Client: Which surface of the target does the binder cover? The target is PhoB, a bacterial regulator of the phosphate response.

Target sequence: MAPASTPQPAARVLVVEDERALAGMVAAYLTKAGYETTVVHTGPDALSAVREHTPDVVVLDLGLPGLDGIEVCRQIRTFSDCYILVVTARTDEVDRLIGLSVGADDYLTKPFSVRELVARVQAVLRRPRTGAAARAYAHEPVWVFGDLHIDSAGLEVHLAGERVDLTPIQRDLLITLASRPRNAFSRRQLIEEVWGGGWVGDEHLVDSHIAHLRRKLGDDPETARYITTVRGVGYRMGQG

Starting nanobody: EVQLVESGGGLVQAGGSLRLSCVASGIDLDDYAMAWYRQPPGNERDWVATIYKGSQNAADSVKGRFTVSRDNAKNTLYLQMNSLEPEDTATYYCWDIEVDIWGQGTLVTVSS

This is the structural model for those sequences.
């Protein structure tokens, strides 16, 4: 049982779900977990709510009326780095989410346990201090890989002097790789370091986030300046 | 056996107020997360508010107008509804999320 005794502002969770009974069930469990919870039922309302409430986590059902849920996710990413947990009933939507790299951090397929959904939200919000990313932050080091400068203390990444805006997952992936630049991390190792050891799902989610990260860094898998694919193993930091 | 019984519904004019009660037996309300839902005529059940110990959340459509409270001595959960609108017309249900038990509901009708 995790201690709940440390005082801090309640984390904010936005639930986006058009099925009102399910939305309320998720909100009730999040309330029990101690989160400040907002519920909306449409894509446009989700976009407005993210702008107005700046949630820490968005739980996004892709089956929204009007605006495609994948497009909602994409639009959120134009202005927010919040954690996005996607909920979907359709396998083809999962494949599109992963293949299009539209900025979701995690996904959960229906049918799902509301308890598991809450556990994933809790895990993200309680991120372990003992992982590679936590150690990097504790030491506040600045790492340099060619034109890429990583300042984990300020949570800033610069490429050739210009700031690069990364999602929390992209930043943690980059910091994980950079913290041990000679180590090749398997997809499972990256999942454990960034999403947590109890995470269950398609490990190719890592590939989607790495591809998006490469794009933001102007990196190409063939040149591999910043992120190297180690065939049969996973990923490693490049030399820059 | 665990039972939840709602009461206090009725006909009220727009702008009026009403207090709903949910009496629990077989459980101690203080130990459980409790929610209010409502079902407008011809529509699905819609979440209103949840309370657990010192935490509560309410739907945006009712924030500032509806207040959840409880009386542990009476093992009763309350929903105070103010500034009622015709859109609040619904059957209101009390729900224990952990035991997964619903009450029978109480009808609230808000006239123009």
């Amino acid at each position: 049982m995790a201690p709940a005794s440390t005082p801090q502002p309640a984390a904010r969770v936005l639930v986006v779900e058009d099925e009102r009974a399910l939305a309320g069930m998720v909100a009730a469990y999040l309330t029990k977990a101690g989160y400040e919870t907002t519920v909306v039922h449409t894509g446009p309302d989700a976009l407005s709510a993210v702008r107005e409430h700046t949630p820490d986590v968005v739980v996004l059902d892709l089956g929204l009326p009007g605006l495609d849920g994948i497009e909602v996710c994409r639009q959120i990413r134009t202005f927010s780095d919040c954690y996005i947990l996607v909920v979907t009933a359709r396998t083809d939507e999962v494949d599109r989410l992963i293949g299009l790299s539209v900025g979701a951090d995690d996904y959960l397929t229906k049918p799902f346990s509301v308890r598991e959904l809450v556990a994933r939200v809790q895990a993200v919000l309680r991120r372990p201090r003992t992982g590679a990313a936590a150690r990097a932050y504790a030491h506040e080091p600045v790492w340099v890989f060619g034109d890429l400068h990583i300042d984990s203390a300020g949570l800033e990444v610069h490429l050739a002097g210009e700031r690069v805006d990364l999602t929390p997952i992209q930043r943690d992936l980059l910091i994980t790789l950079a913290s041990r630049p000679r180590n090749a991390f398997s997809r499972r190792q990256l999942i454990e370091e960034v999403w947590g050891g109890g995470w269950v799902g398609d490990e190719h989610l890592v590939d989607s986030h790495i591809a998006h990260l490469r794009r933001k860094l102007g990196d190409d898998p063939e040149t591999a300046r910043y992120i190297t694919t180690v065939r049969g193993v996973g990923y490693r930091m490049g030399q820059g | 056996e665990v039972q939840l019984v709602e009461s206090g519904g009725g006909l009220v004019q727009a702008g009026g107020s009403l207090r709903l009660s949910c009496v629990a037996s077989g459980i101690d309300l203080d130990d459980y997360a409790m929610a209010w839902y409502r079902q407008p005529p011809g529509n699905e059940r819609d979440w209103v508010a949840t309370i657990y110990k010192g935490s509560q959340n309410a739907a945006d459509s009712v924030k500032g107008r509806f207040t959840v409270s409880r009386d542990n001595a009476k093992n009763t959960l309350y929903l105070q509804m103010n500034s009622l609108e015709p859109e609040d017309t619904a059957t209101y249900y009390c729900w224990d999320i952990e035991v997964d038990i619903w009450g029978q509901g109480t009808l609230v009708t808000v006239s123009s």

Consultant: It covers a helix running from Arg20 to Lys32, a short loop, and the strand that follows. Numbering is sequential along each chain, with no antibody scheme. All structures and binding outcomes here are computed predictions, with nothing measured. Each variant is compared with the baseline, the best design up to that point. Mutations are always in the binder, and the residues they touch are the target's.

Client: Take glycine in place of Thr50, methionine in place of Tyr52 and isoleucine in place of Asn57, all in CDR2, with valine in place of Ile97 in CDR3.

Consultant: Thr50 rests on Ala28 and Thr31, Tyr52 on Lys32, and Ile97 on Ala28 and Tyr29. Asn57 hydrogen-bonds to Thr31 and the backbone of Tyr35 and Thr37. Predicted affinity falls sharply, and no reliable pose emerges. Isoleucine's side chain cannot make those hydrogen bonds, though any of the mutations could be responsible.

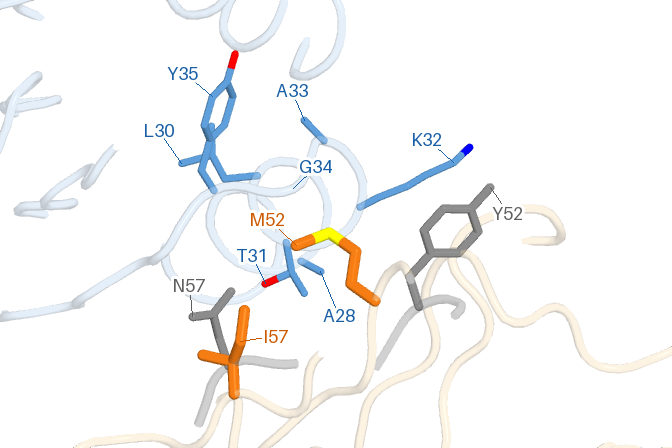
Isoleucine in place of Asn57 and methionine in place of Tyr52 near Thr31, Lys32 and Tyr35, with old side chains gray, new ones orange and target residues blue. Here and below, any dashes link polar atoms that lie close in one sampled model; the discussion ignores those that don't recur across predictions.

Client: What about histidine in place of Tyr52 alone?

Consultant: The tyrosine lies against Lys32. The result is a large predicted loss, with the binder's placement uncertain. A smaller ring may cover less of the lysine's hydrocarbon stem.

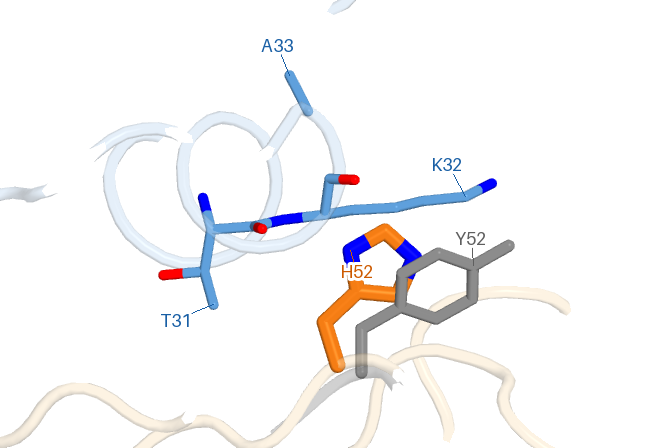
Histidine in place of Tyr52, beside the target's Thr31 and Lys32.

Client: And isoleucine in place of Tyr52?

Consultant: The same Lys32 contact is at stake. This is predicted to impair binding severely, leaving no dependable pose. A branched side chain may be a poor substitute for a flat ring here.

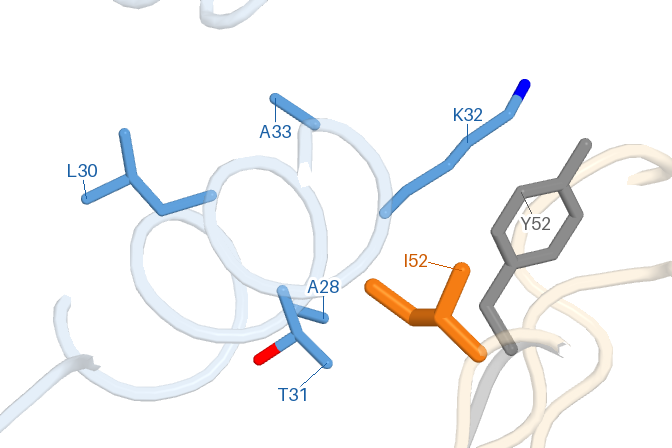
Isoleucine in place of Tyr52, near the target's Ala28, Thr31 and Lys32.

Client: How about arginine in place of Lys53, leucine in place of Ser55 and leucine in place of Ile97?

Consultant: In CDR2, Lys53 has no lasting contact and Ser55 just grazes Thr31 and Gly34. Ile97 sits on Ala28 and Tyr29. Predicted affinity decreases greatly. Without a credible pose, contacts cannot say why.

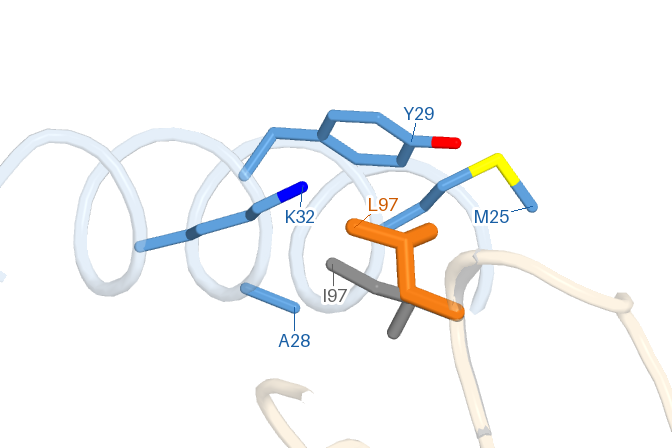
Leucine in place of Ile97, with the target's Met25, Ala28, Tyr29 and Lys32.

Client: Suppose we combine histidine in place of Tyr52, leucine in place of Ser55 and aspartate in place of Glu98.

Consultant: Tyr52 leans on Lys32, Ser55 skims Thr31 and Gly34, and Glu98 in CDR3 forms a salt bridge with Lys32. This is predicted to improve binding, and it becomes the baseline. Leu55 now nestles against Thr31, Gly34 and Tyr35, while His52 and Asp98 keep their predecessors' contacts. In the framework, Tyr37 loses its hydrogen bond to the Ala21 backbone and Glu44 stops packing against Arg20. The extra hydrophobic coverage may help, but His52 and Leu55 each appear in an earlier predicted loss, so the combination seems to matter.

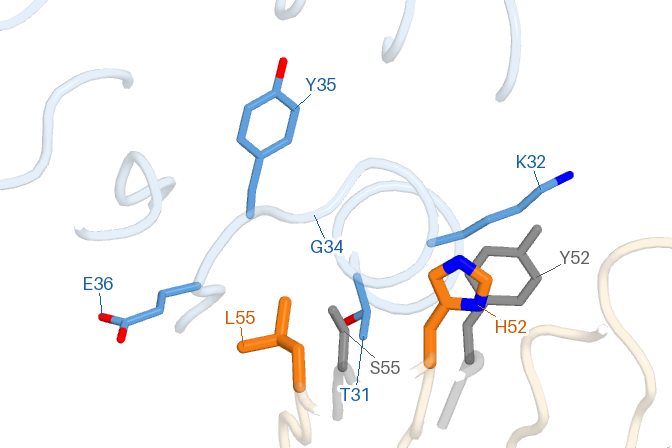
Leucine in place of Ser55 and histidine in place of Tyr52, facing the target's Thr31, Lys32, Gly34 and Tyr35.

Client: From there, what of asparagine in place of Asp31, arginine in place of Lys53 and leucine in place of Ile97?

Consultant: Asp31, in CDR1, and Lys53 make no persistent contact, while Ile97 meets Ala28 and Tyr29. Predicted affinity is about the same, so the baseline stays. Leu97 reaches Lys32 as well, to no evident benefit, and the other two remain off the interface.

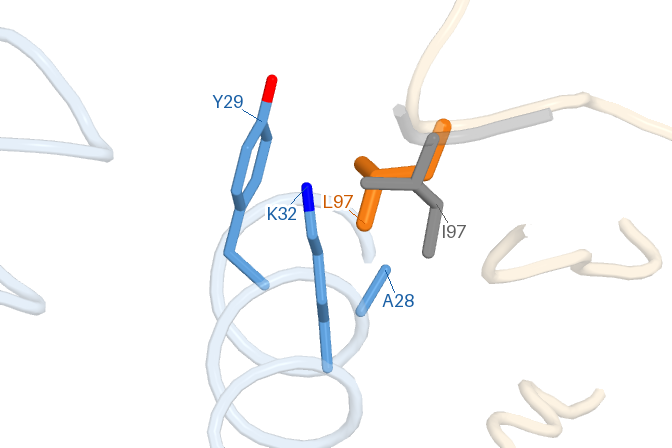
Leucine in place of Ile97, next to the target's Ala28, Tyr29 and Lys32.

Client: What does histidine in place of Asp98 do?

Consultant: Asp98 pairs with the positive charge of Lys32. Predicted affinity falls steeply, and the binder finds no convincing position. Histidine offers no negative charge, so the missing salt bridge is the likely cause.

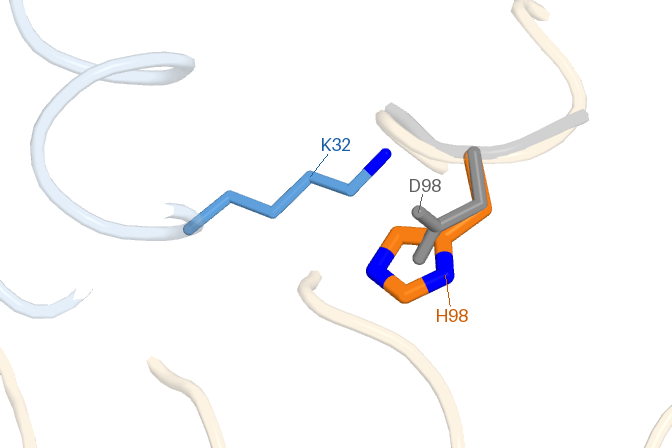
Histidine in place of Asp98, by the target's Lys32.

Client: Consider serine in place of Ala33, phenylalanine in place of Thr50, isoleucine in place of Leu55 and leucine in place of Ile97.

Consultant: Ala33 in CDR1 touches Lys32, and Thr50 touches Ala28 and Thr31. Leu55 covers Thr31, Gly34 and Tyr35, and Ile97 covers Ala28 and Tyr29. A heavy predicted loss follows, with no trustworthy pose. Phenylalanine could crowd the helix, but its effect is not isolated.

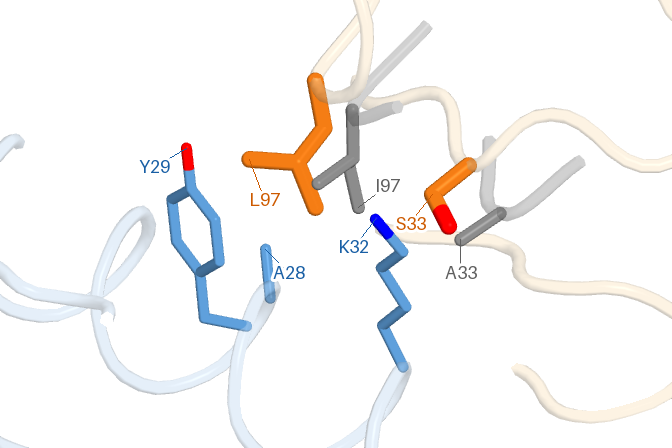
Leucine in place of Ile97 and serine in place of Ala33, near the target's Ala28, Tyr29 and Lys32.

Client: What about isoleucine in place of Leu29, alanine in place of Gln56, tyrosine in place of Ala58 and leucine in place of Ile97?

Consultant: Ile97 contacts Ala28 and Tyr29. Leu29 in CDR1 and the two CDR2 residues have no regular partner. Predicted affinity rises, and all four mutations enter the baseline. Leu97 adds Lys32, Tyr58 brushes Thr37, and Asn57 packs less against Thr31 while keeping its hydrogen bond. Leu97 also appears in a neutral variant, so the others may contribute, perhaps by shaping the loops.

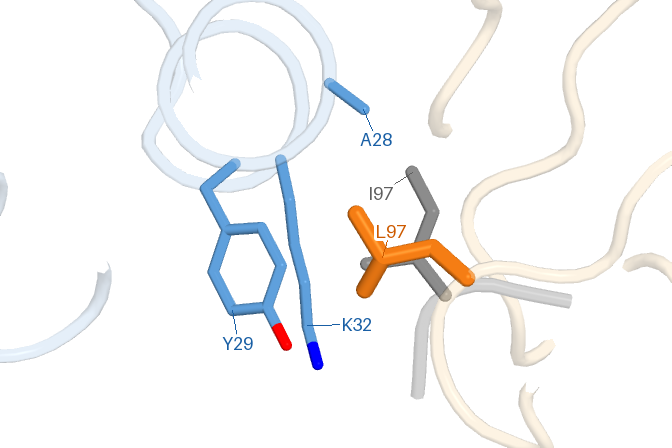
Leucine in place of Ile97, against the target's Ala28, Tyr29 and Lys32.

Client: Within CDR2, take asparagine in place of Ile51, glutamine in place of His52, histidine in place of Leu55 and glutamine in place of Asn57.

Consultant: Ile51 hardly reaches Thr31, His52 lies on Thr31 and Lys32, and Leu55 spans Thr31, Gly34 and Tyr35. Asn57 bonds to Thr31 and the Tyr35 and Thr37 backbone. The set is predicted to impair binding greatly, and no pose is well defined. Glutamine may be too long for the hydrogen bonds at 57, and replacing Ile51 could unsettle the loop.

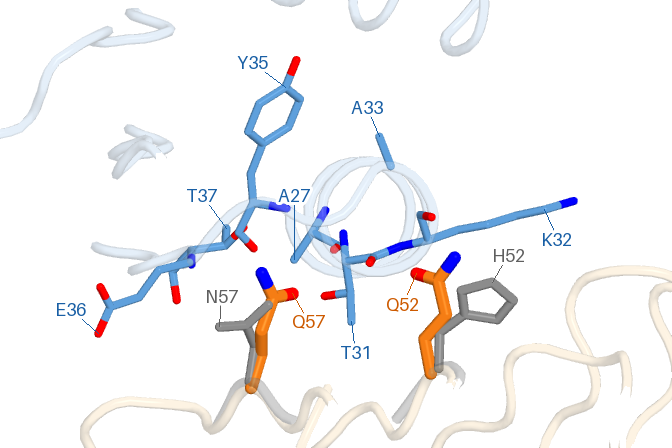
Glutamine in place of both Asn57 and His52, near the target's Thr31, Lys32, Tyr35 and Thr37.

Client: And aspartate in place of Tyr32?

Consultant: This CDR1 tyrosine has no consistent contact with the target. The outcome is a predicted gain, carried into the baseline. Asp32 stays off the interface too, but His52 acquires a hydrogen bond to the backbone of the target's Lys32. The effect is probably indirect, through loop positioning or longer-range attraction to that lysine.

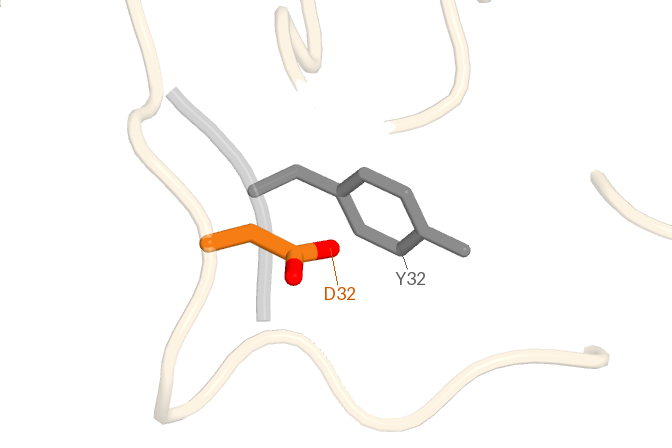
Aspartate in place of Tyr32, with no target residue near enough to draw.

Client: How does serine in place of Gly54 fare?

Consultant: Gly54, in CDR2, does not hold on to the target. Predicted affinity is essentially unchanged, and the baseline keeps glycine. Serine finds no stable partner either, and the loop apparently has room for it.

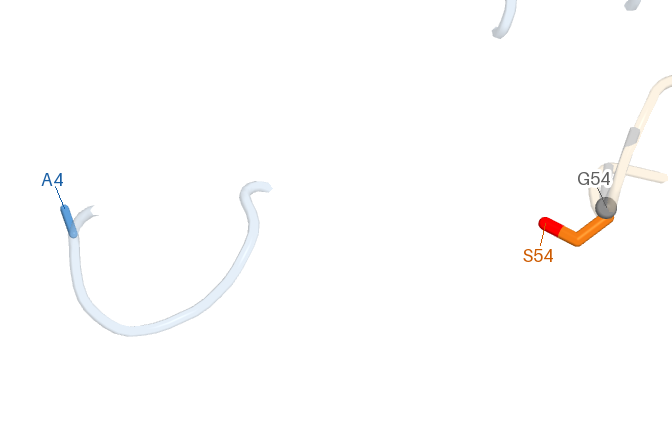
Serine in place of Gly54, with the target's Ala4.

Client: What of phenylalanine in place of Ala33, proline in place of Ile51, asparagine in place of Leu55 and serine in place of Asp98?

Consultant: Ala33 and Asp98 both engage Lys32, Ile51 grazes Thr31, and Leu55 rests on Thr31, Gly34 and Tyr35. Predicted affinity decreases drastically, with no reliable placement. Serine cannot form the salt bridge, but proline could also distort CDR2 and phenylalanine could crowd the lysine.

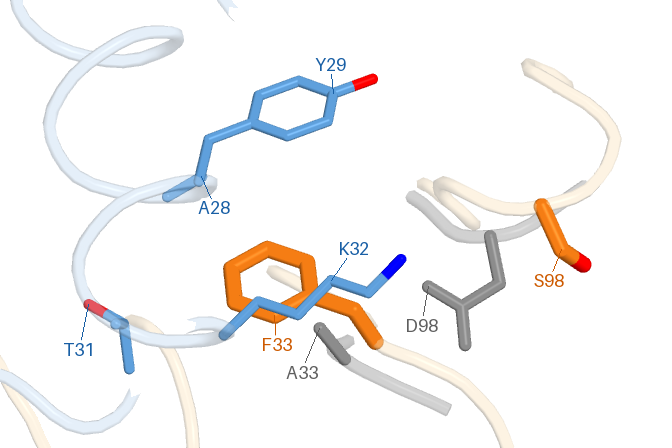
Phenylalanine in place of Ala33 and serine in place of Asp98, around the target's Tyr29 and Lys32.

Client: Suppose we use asparagine in place of His52, lysine in place of Leu55 and methionine in place of Leu97.

Consultant: His52 touches Thr31 and bonds to the Lys32 backbone, Leu55 covers Thr31, Gly34 and Tyr35, and Leu97 sits on Ala28 and Tyr29. The predicted loss is large. Asn52 keeps the hydrogen bond but leaves Thr31, and Lys55 only skims Ala10 and Gly34. Met97 holds its predecessor's contacts and reaches Lys32, while Asn57 gains packing on Thr31 and the binder's Trp95 on Tyr29. The packing lost at 52 and 55 plausibly outweighs those additions.

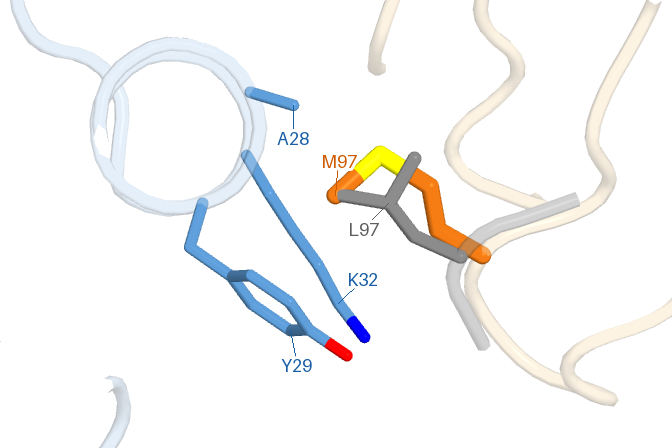
Methionine in place of Leu97, alongside the target's Ala28, Tyr29 and Lys32.

Client: What about arginine in place of Asp30, asparagine in place of Asp31 and serine in place of Gly54?

Consultant: Neither the CDR1 aspartates nor Gly54 have a steady partner. Predicted affinity holds about level, and the baseline stands. The new side chains also stay clear of the target, which probably explains the tolerance, although Trp95 loses its contact with Met25.

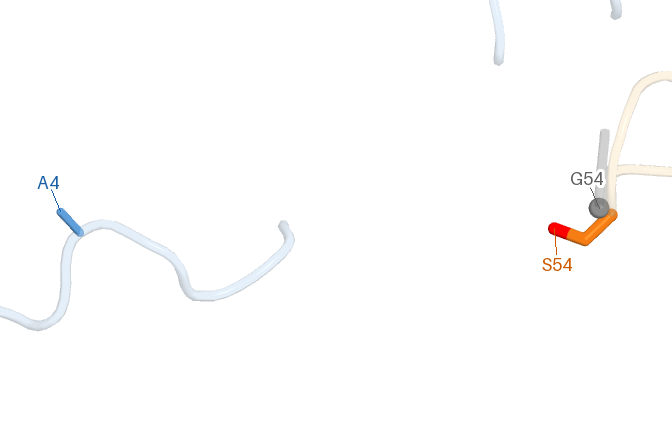
Serine in place of Gly54, shown with the target's Ala4.

Client: And leucine in place of His52?

Consultant: His52 lies against Thr31 and Lys32 and hydrogen-bonds to the lysine's backbone. Predicted affinity falls a long way, leaving the pose unresolved. Leucine has neither a flat ring nor a polar group, and this site may need both.

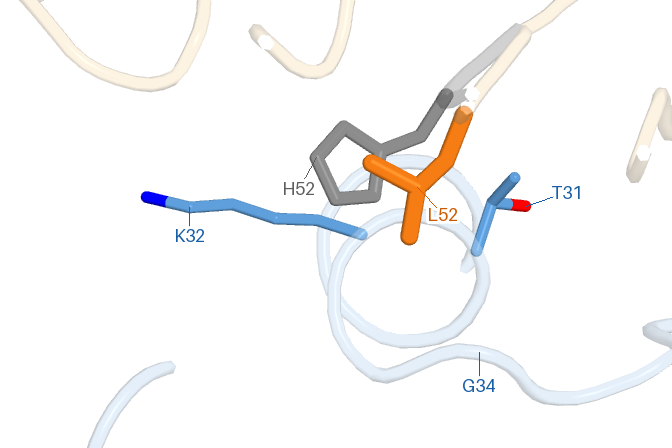
Leucine in place of His52, near the target's Thr31, Lys32 and Gly34.

Client: How about asparagine in place of Thr50, aspartate in place of His52 and tyrosine in place of Gly54?

Consultant: Thr50 meets Ala28 and Thr31, His52 holds Thr31 and Lys32, and Gly54 is free. This is predicted to impair binding severely, and no credible pose results. Aspartate might seem suited to a nearby lysine, but it probably cannot donate a hydrogen bond to the backbone. The other mutations may share the blame.

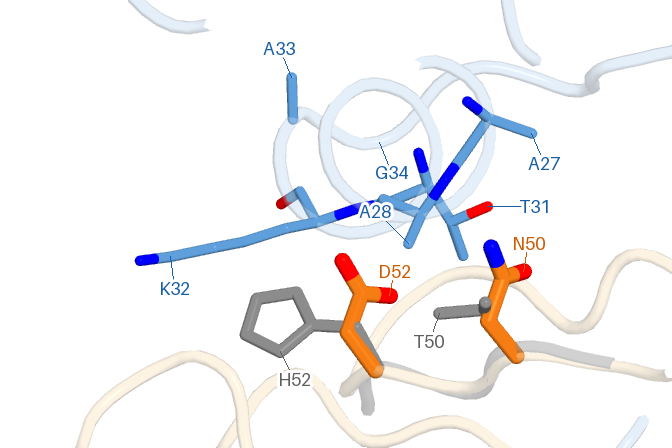
Aspartate in place of His52 and asparagine in place of Thr50, near the target's Ala28, Thr31 and Lys32.

Client: Which design is best overall?

Consultant: The baseline carrying Ile29, Asp32, His52, Leu55, Ala56, Tyr58, Leu97 and Asp98. Its predicted binding is far better than the starting design's, with moderate confidence in the interface.

Final sequence: EVQLVESGGGLVQAGGSLRLSCVASGIDIDDDAMAWYRQPPGNERDWVATIHKGLANYADSVKGRFTVSRDNAKNTLYLQMNSLEPEDTATYYCWDLDVDIWGQGTLVTVSS

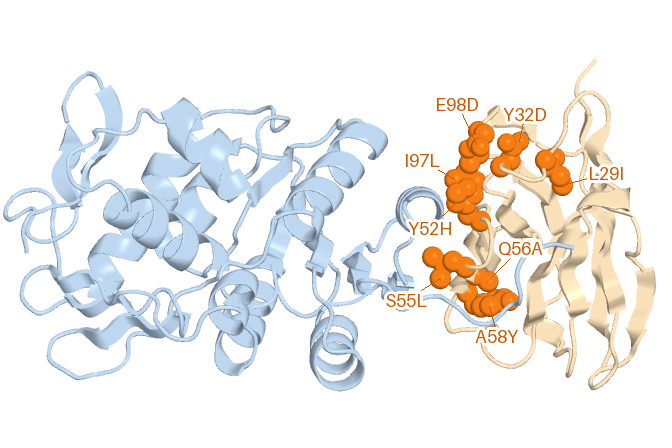
The whole final complex, with the target pale blue, the binder pale orange and side chains that differ from the start as orange spheres.

Client: So what does this target want from a binder?

Consultant: The predictions favor surrounding the target's Lys32 with an acid at binder position 98, a small alanine at 33 and a ring at 52. Histidine suits 52 in the company of Leu55 and Asp98, though not alone. They also favor leucine at 55 over the target's loop, asparagine at 57 bonding to the backbone, compact threonine at 50, and an aliphatic residue at 97 on Ala28 and Tyr29. Aspartate at 32 seems to help indirectly.

Never varied, the binder's Tyr37, Trp47 and Trp95 lie along the helix, and its Asp46 forms a salt bridge with Arg20. Positions 30, 31, 53 and 54 tolerate some change. The predictions argue against removing the charge at 98 or putting an aliphatic side chain at 52. Polar residues at 55 and replacements at 50 or 57 also look unfavorable, though that evidence comes only from combined mutations.